Designing a small helical binder for a PAS domain

How can a small protein grip a surface where oily and charged groups lie side by side? This site, on a PAS domain-containing protein from Alphaproteobacteria, mixes leucines, prolines and methionines with arginines and aspartates. A binder must cover the nonpolar parts while leaving the polar ones with water or a suitable partner.

The target sequence is: MSEHPSIARTREILAVAQDDDLRELLRYWLALHPAARLPERAAFDPLAVPMALPRLVLTEVERDPYRFRVRVMGTAIVTAFGADFTGRYLDEVLPDFESDYSYLHRVEVVETGMPNYRHGDARMSFKLDFAPLERVYLPFASDGERVDMILAMAVYLARHPPAAGRALRRSVPHRVGGMPPR

The starting binder, 63 residues long, is: MDEEFEKAWAEVLEKFFKRMLREYGFVDENGRPYFPEEAREEIEERLEELYESFRKFWERYDR

Co-folded model of the target and the binder:
């Protein structure tokens, strides 16, 4: 039984993705694939990737013409855009959206069933103060083939870099519960 | 409040606490974890952000 080609593409993305929560999302989405099919919309479970949720946007896909309507928008993305676009079409709230790489890449995801990933300065023409460091678009298909929802994750700025080694830091003992040394 | 939501949130909160300990945590002389005061505001902001996002996805994602 052959795998859906998005699986191989996702493994390529995992080889270069840097953010730990983005990597966890990618592994989760990869694991959701039924045999030779895309993950269904109903398979997405918020409990599986809770640390990623603030940076996620779910959009529904319409065709003829292509339109993307925000279903859920995580709070970190709301902060980045300065507004919550839930219920709105991206073409209504983002200037010149149909000439933007965000639109073009979403259309590619719909037409190919393949995830789309960018690292570094994303070529978004949104009127934002900053651009994401990493961004991924992950397709879902209720029938396993025809993309009808895209899950986006955007990593704008690290609030904190992870501690080296991700090990719990050892404190110096204190007689009183004072601040640890800097 | 929905019992299912509360159980799910408790699991998320446990994961969040473990993540915060890895990123900001210290251990005192009795082996007990604690957060330095300068990290408290950031942790609270991230908790609020997480809760609101979890609630939004829980309420609006049609299974």
């Amino acid at each position: 039984m052959s795998e859906h080609p998005s699986i191989a593409r996702t493994r390529e993305i995992l080889a270069v993705a840097q953010d730990d929560d983005l990597r966890e999302l990618l592994r989760y989405w990869l694991a959701l694939h039924p045999a030779a099919r895309l993950p269904e919309r109903a398979a997405f479970d918020p409990l599986a990737v809770p640390m990623a949720l603030p940076r996620l946007v779910l959009t529904e896909v319409e065709r003829d013409p292509y339109r993307f309507r925000v279903r859920v928008m995580g709070t970190a993305i709301v902060t980045a855009f300065g507004a919550d676009f839930t219920g709105r079409y991206l073409d209504e709230v983002l200037p010149d959206f149909e000439s933007d790489y965000s639109y073009l890449h979403r259309v590619e995801v719909v037409e190919t069933g393949m995830p789309n990933y960018r690292h570094g300065d994303a070529r978004m023409s949104f009127k934002l103060d900053f651009a994401p460091l990493e961004r991924v678009y992950l397709p879902f298909a209720s029938d396993g083939e025809r993309v009808d929802m895209i899950l986006a994750m955007a990593v704008y700025l690290a609030r904190h870099p992870p501690a080296a080694g991700r090990a719990l830091r050892r404190s110096v003992p204190h007689r009183v519960g004072g601040m640890p040394p800097r | 409040m929905d019992e299912e939501f509360e159980k799910a949130w408790a699991e998320v909160l446990e994961k969040f606490f473990k993540r915060m300990l890895r990123e900001y945590g210290f251990v005192d002389e009795n082996g007990r974890p604690y957060f330095p005061e300068e990290a408290r505001e950031e942790i609270e902001e991230r908790l609020e952000e997480l809760y609101e996002s979890f609630r939004k996805f829980w309420e609006r994602y049609d299974r």

Every structure here is computed, and every verdict on binding comes from a prediction, with nothing measured. Each candidate changes the binder and is compared with the working design, the best so far. Residues belong to the binder unless marked as the target's.

Problem: What follows from F16W+Y24L in the first helix, together with E37F in the second?

Solution: Binding is predicted to weaken greatly. W16 rests on target M51, as F16 does, while positions 24 and 37 have no lasting contact in either form. The binder shifts, and V27 loses its hold on target L168, R169 and S171. The larger ring may fit poorly, but no single change can be blamed.

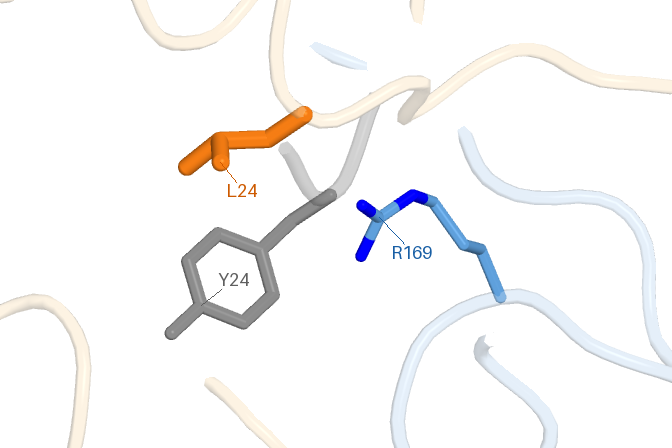
Y24L near target R169, with the old binder overlaid on the new pose; old side chains are gray, new ones orange and target residues blue. Throughout, dashed lines are the polar contacts of just the one model drawn; the text follows the consensus of the predictions, so the two can differ.

Problem: How does A8F+E23K+R60H, spread over both helices, fare?

Solution: The modelled interaction stays about the same. F8 reaches target L47, K23 gives up a glancing contact with target A163, and H60 keeps target V72 while trading target T86 for R71. The same V27 contacts disappear, so their loss alone need not be costly.

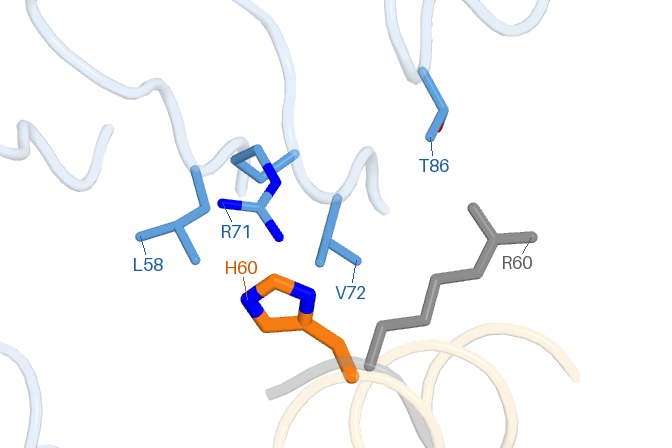
R60H beside target L58, R71, V72 and T86.

Problem: What about G25W+V27A in the loop and strand after the first helix, with E52H in the second?

Solution: This candidate is expected to hurt. Backbone hydrogen bonds from G25 to target R169, and from V27 to target R169 and S171, vanish, as do salt bridges elsewhere. H52, like E52, only grazes target T75. Glycine allows backbone shapes that tryptophan resists, which may contribute.

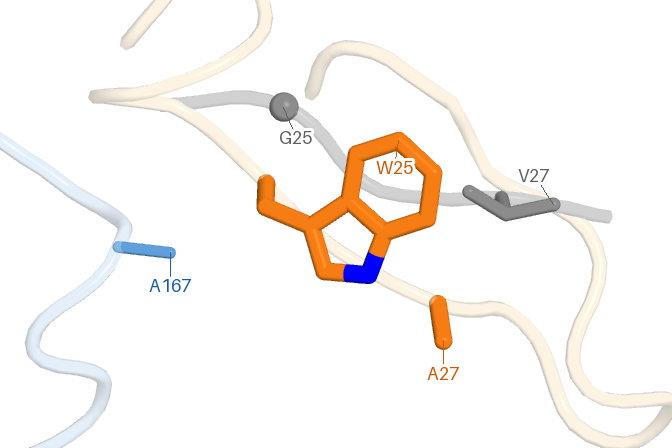
V27A and G25W near target A167, with the old binder overlaid.

Problem: Does F26Y, adding a hydroxyl in the first strand, matter?

Solution: Predicted binding hardly moves. The ring leaves target S171 and just brushes target H174, and V27 again lets go. This strand seems to offer little dependable grip.

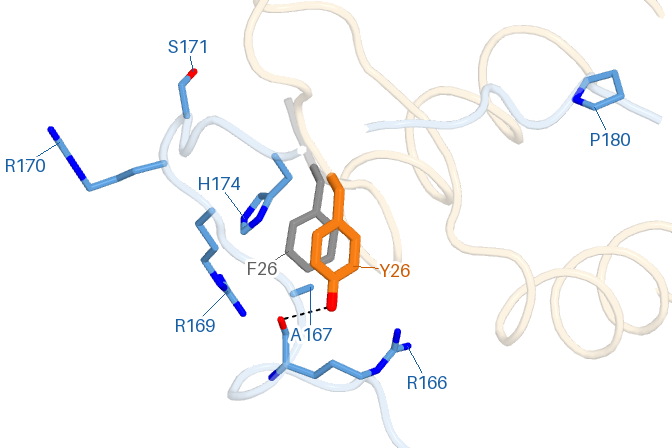
F26Y among target R169, R170, S171 and H174.

Problem: What does Y61F do near the end of the second helix?

Solution: It is computed to be neutral. The hydrogen bond to the backbone of target F44 goes, but the ring stays against target F44 and L58 and also meets target R41. The hydroxyl appears dispensable.

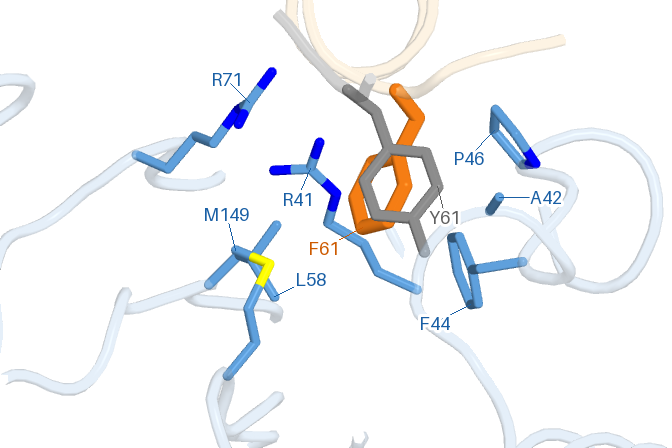
Y61F with target R41, F44, P46 and L58.

Problem: How does the second helix respond to S53F+F57V+Y61M?

Solution: The combination is computed to be highly unfavorable, and the binder can no longer be placed reliably. In the working design, S53 hydrogen-bonds to target T75, F57 nestles among target P46, L53, L56, L58 and V72, and Y61 covers target F44. Crowding a small polar site while removing neighboring rings plausibly spoils the fit, though the effects cannot be separated.

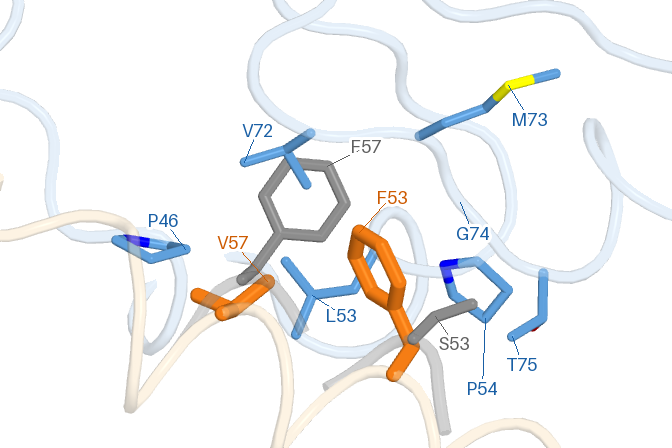
S53F and F57V near target P46, L53, P54, V72 and T75.

Problem: What happens with K56R, in the same helix?

Solution: It is expected neither to help nor to hurt. Arginine preserves lysine's salt bridge to target D84 and hydrogen bond to the backbone of target M73, and adds contact with target T75. Either positive side chain seems to serve.

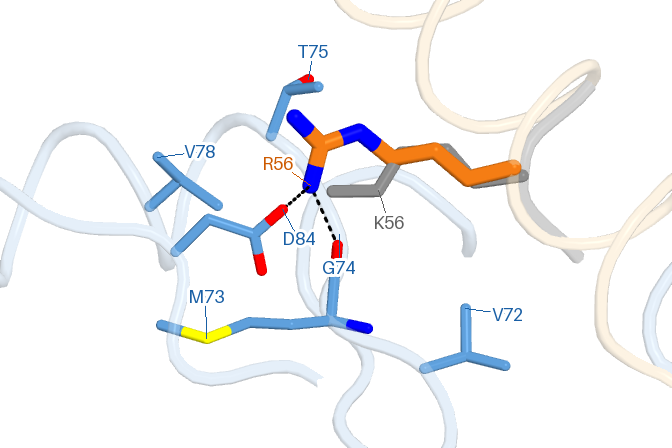
K56R with target M73, T75 and D84.

Problem: And E11S+Y34F+F54M, in the first helix, second strand and second helix respectively?

Solution: The modelled interaction is essentially unchanged. Position 11 stays out of steady contact, and F34 loses the tyrosine's contact with target S171. M54 lies against target L47 and L53 just as F54 does, suggesting that a flexible nonpolar chain can replace this ring.

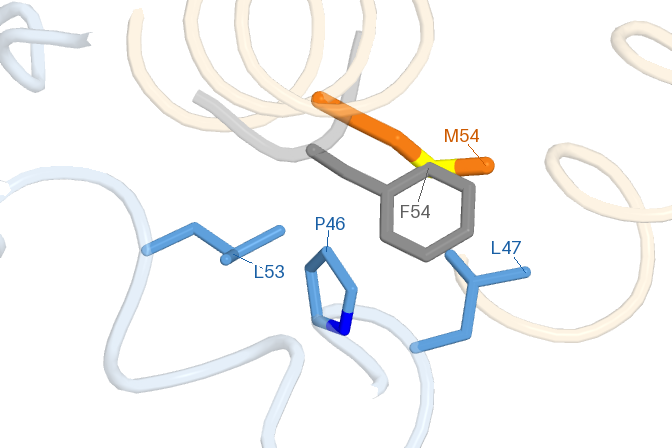
F54M beside target P46, L47 and L53.

Problem: What comes of S53N, midway along the second helix?

Solution: Binding is predicted to hold level. Asparagine, like serine, hydrogen-bonds to target T75 and its backbone while touching target L53 and P54. Nearby contacts rearrange, but a modestly larger polar group apparently fits.

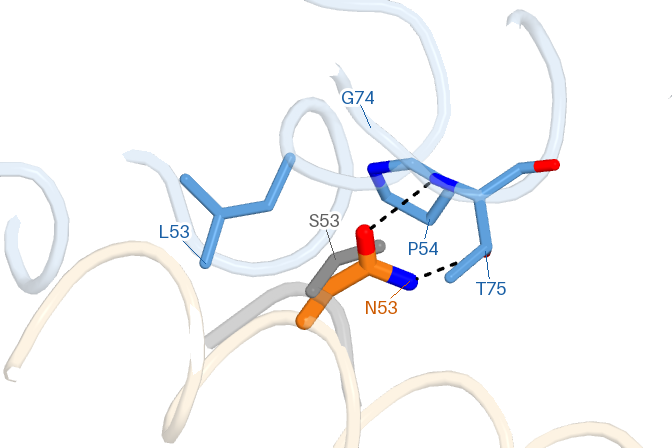
S53N with target L53, P54, G74 and T75.

Problem: What is the effect of D62N, removing a charge at the end of that helix?

Solution: The computed effect is negligible. D62 only skims target R71, and N62 has no regular partner, consistent with a peripheral position. The starting binder is still the working design.

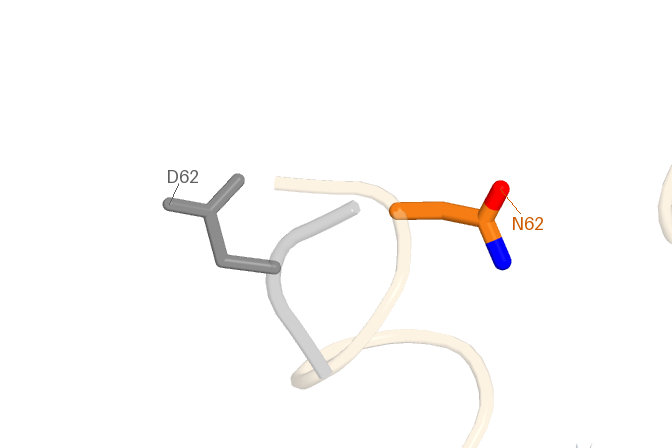
D62N with the old binder overlaid and no target residue close enough to draw.

Problem: Where does V12W+V27Q+L50I, involving both helices and the first strand, lead?

Solution: The modelled interaction gets weaker. W12 adds target M51 to valine's contact with target P50, and I50 adds target P50 to leucine's contacts with target M51 and P54. Q27 loses valine's hydrogen bonds, and the binder shifts. Extra contacts evidently do not guarantee a better fit, and the cause remains unclear.

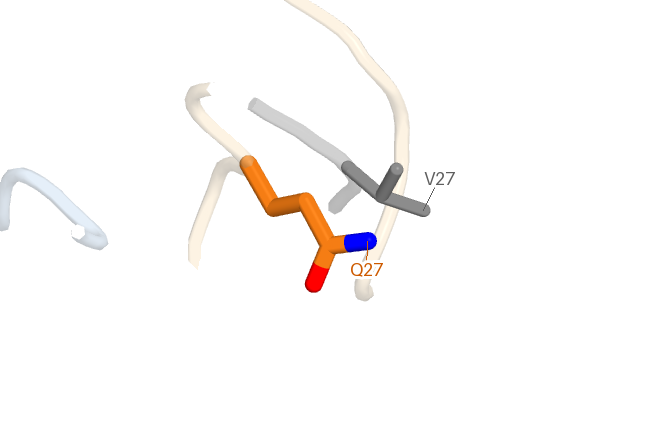
V27Q with the old binder overlaid and no target residue close enough to draw.

Problem: How does K15L in the first helix combine with Y61F+D62K in the second?

Solution: Together they are predicted to strengthen binding, and this candidate becomes the working design. L15, like K15, just brushes target P50 and M51. F61 keeps target F44 and L58 without the hydrogen bond, while K62 has no steady partner here and R63 loses its salt bridge to target D45. These contacts do not explain the gain. Y61F alone is neutral, so the other changes, or the combination, probably matter.

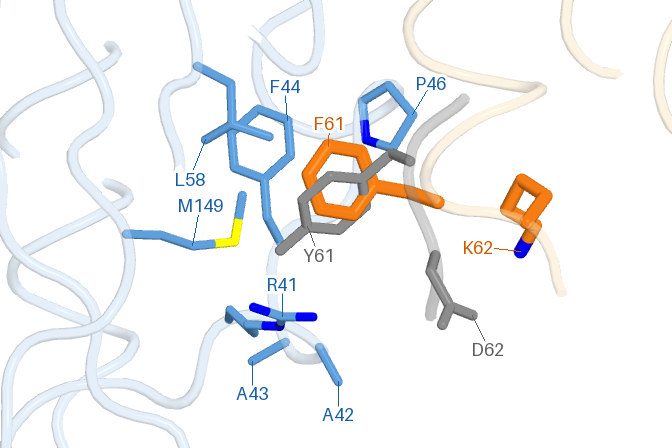
Y61F and D62K near target R41, F44, P46 and L58.

Problem: On this new background, what does E52S do in the second helix?

Solution: Expected binding is much as before, so the change is not kept. Serine turns a faint contact with target T75 into a hydrogen bond, but E49 loses its own bond to that residue. The two may cancel.

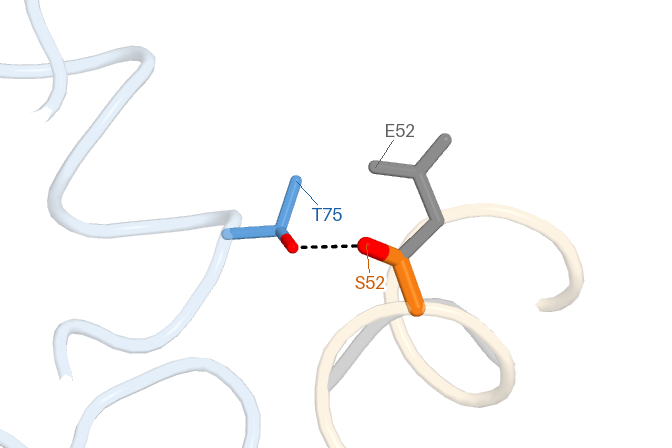
E52S beside target T75.

Problem: What about R60F, further along that helix?

Solution: This change is expected to help, and it joins the working design. R60 touches target V72 but holds its positive charge near target R41 and R71. Phenylalanine removes that charge and lies against target L58, R71, V72 and M149. Relief of repulsion and broader nonpolar burial probably both contribute. The earlier H60, tested alongside other changes without gain, is a smaller, more polar ring that reaches neither target L58 nor M149.

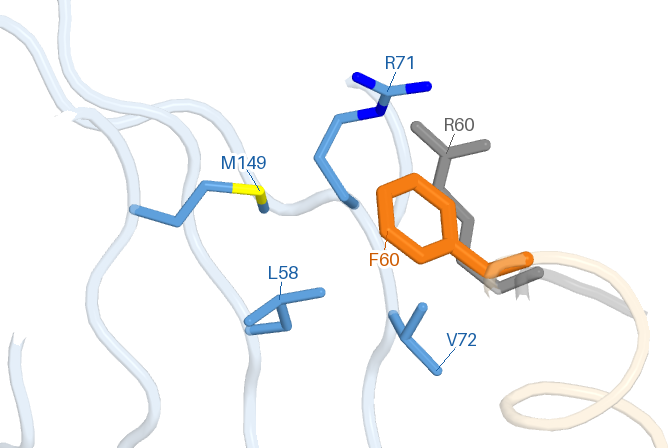
R60F with target L58, R71, V72 and M149.

Problem: What results from V12K+Y24D in the first helix, with E42Q in the second?

Solution: The modelled interaction gets much weaker. K12 abandons valine's contact with target P50, D24 loses a light touch on target R166, and position 42 is unengaged either way. The binder shifts, separating L50 from target M51. A charge may suit the proline patch poorly, or Y24 may support the binder's own fold, but neither idea is tested alone.

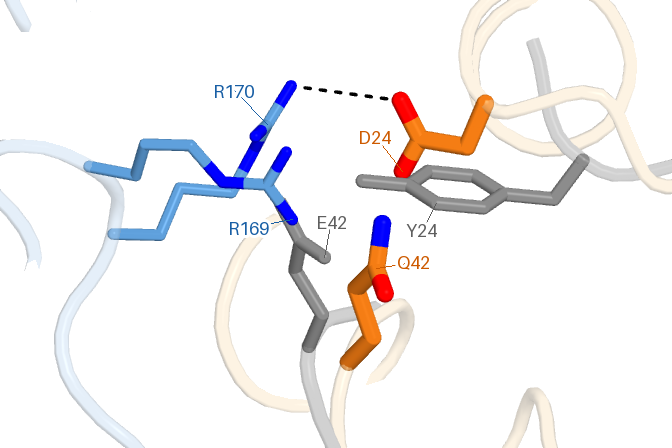
Y24D and E42Q, with target R169 and R170 drawn and the old binder overlaid.

The best design overall carries K15L+R60F+Y61F+D62K. It is predicted to bind more strongly than the start, with a confidently modelled interface.

Its sequence is: MDEEFEKAWAEVLELFFKRMLREYGFVDENGRPYFPEEAREEIEERLEELYESFRKFWEFFKR

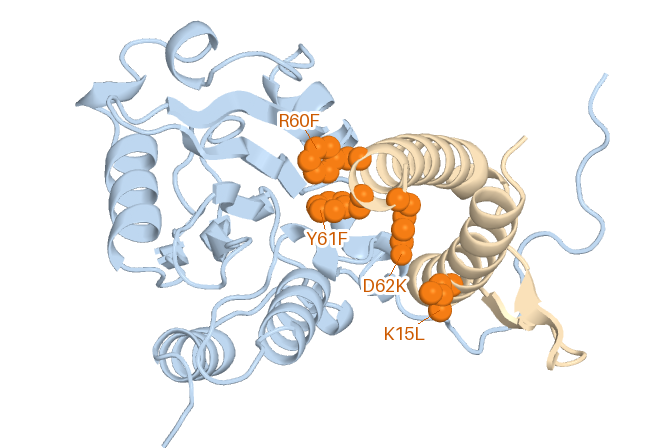
The final complex, with the target pale blue, the binder pale orange and the changed side chains as orange spheres.

So what does this target want? The predictions favor a second helix with a broad nonpolar face: L50 on target M51 and P54, phenylalanine or methionine at 54, W58 on target L47, and rings at 57, 60 and 61 over the patch around target P46, L58 and V72. The clearest single lesson is phenylalanine in place of arginine at 60.

Around that face, they favor a small hydrogen-bonding side chain at 53 for target T75 and a positive one at 56 for target D84. In the final model, K62 also pairs with target D45, R19 pairs with target D21, and V12 covers target P50. The strand contacts with the target's loop around R169 appear less important.

Avoid placing position 60's positive charge beside the target's arginines. Be wary, too, of bulk at 53 combined with lost rings at 57 and 61, and of replacing V12, Y24, G25 or V27, although those warnings come only from candidates with several changes.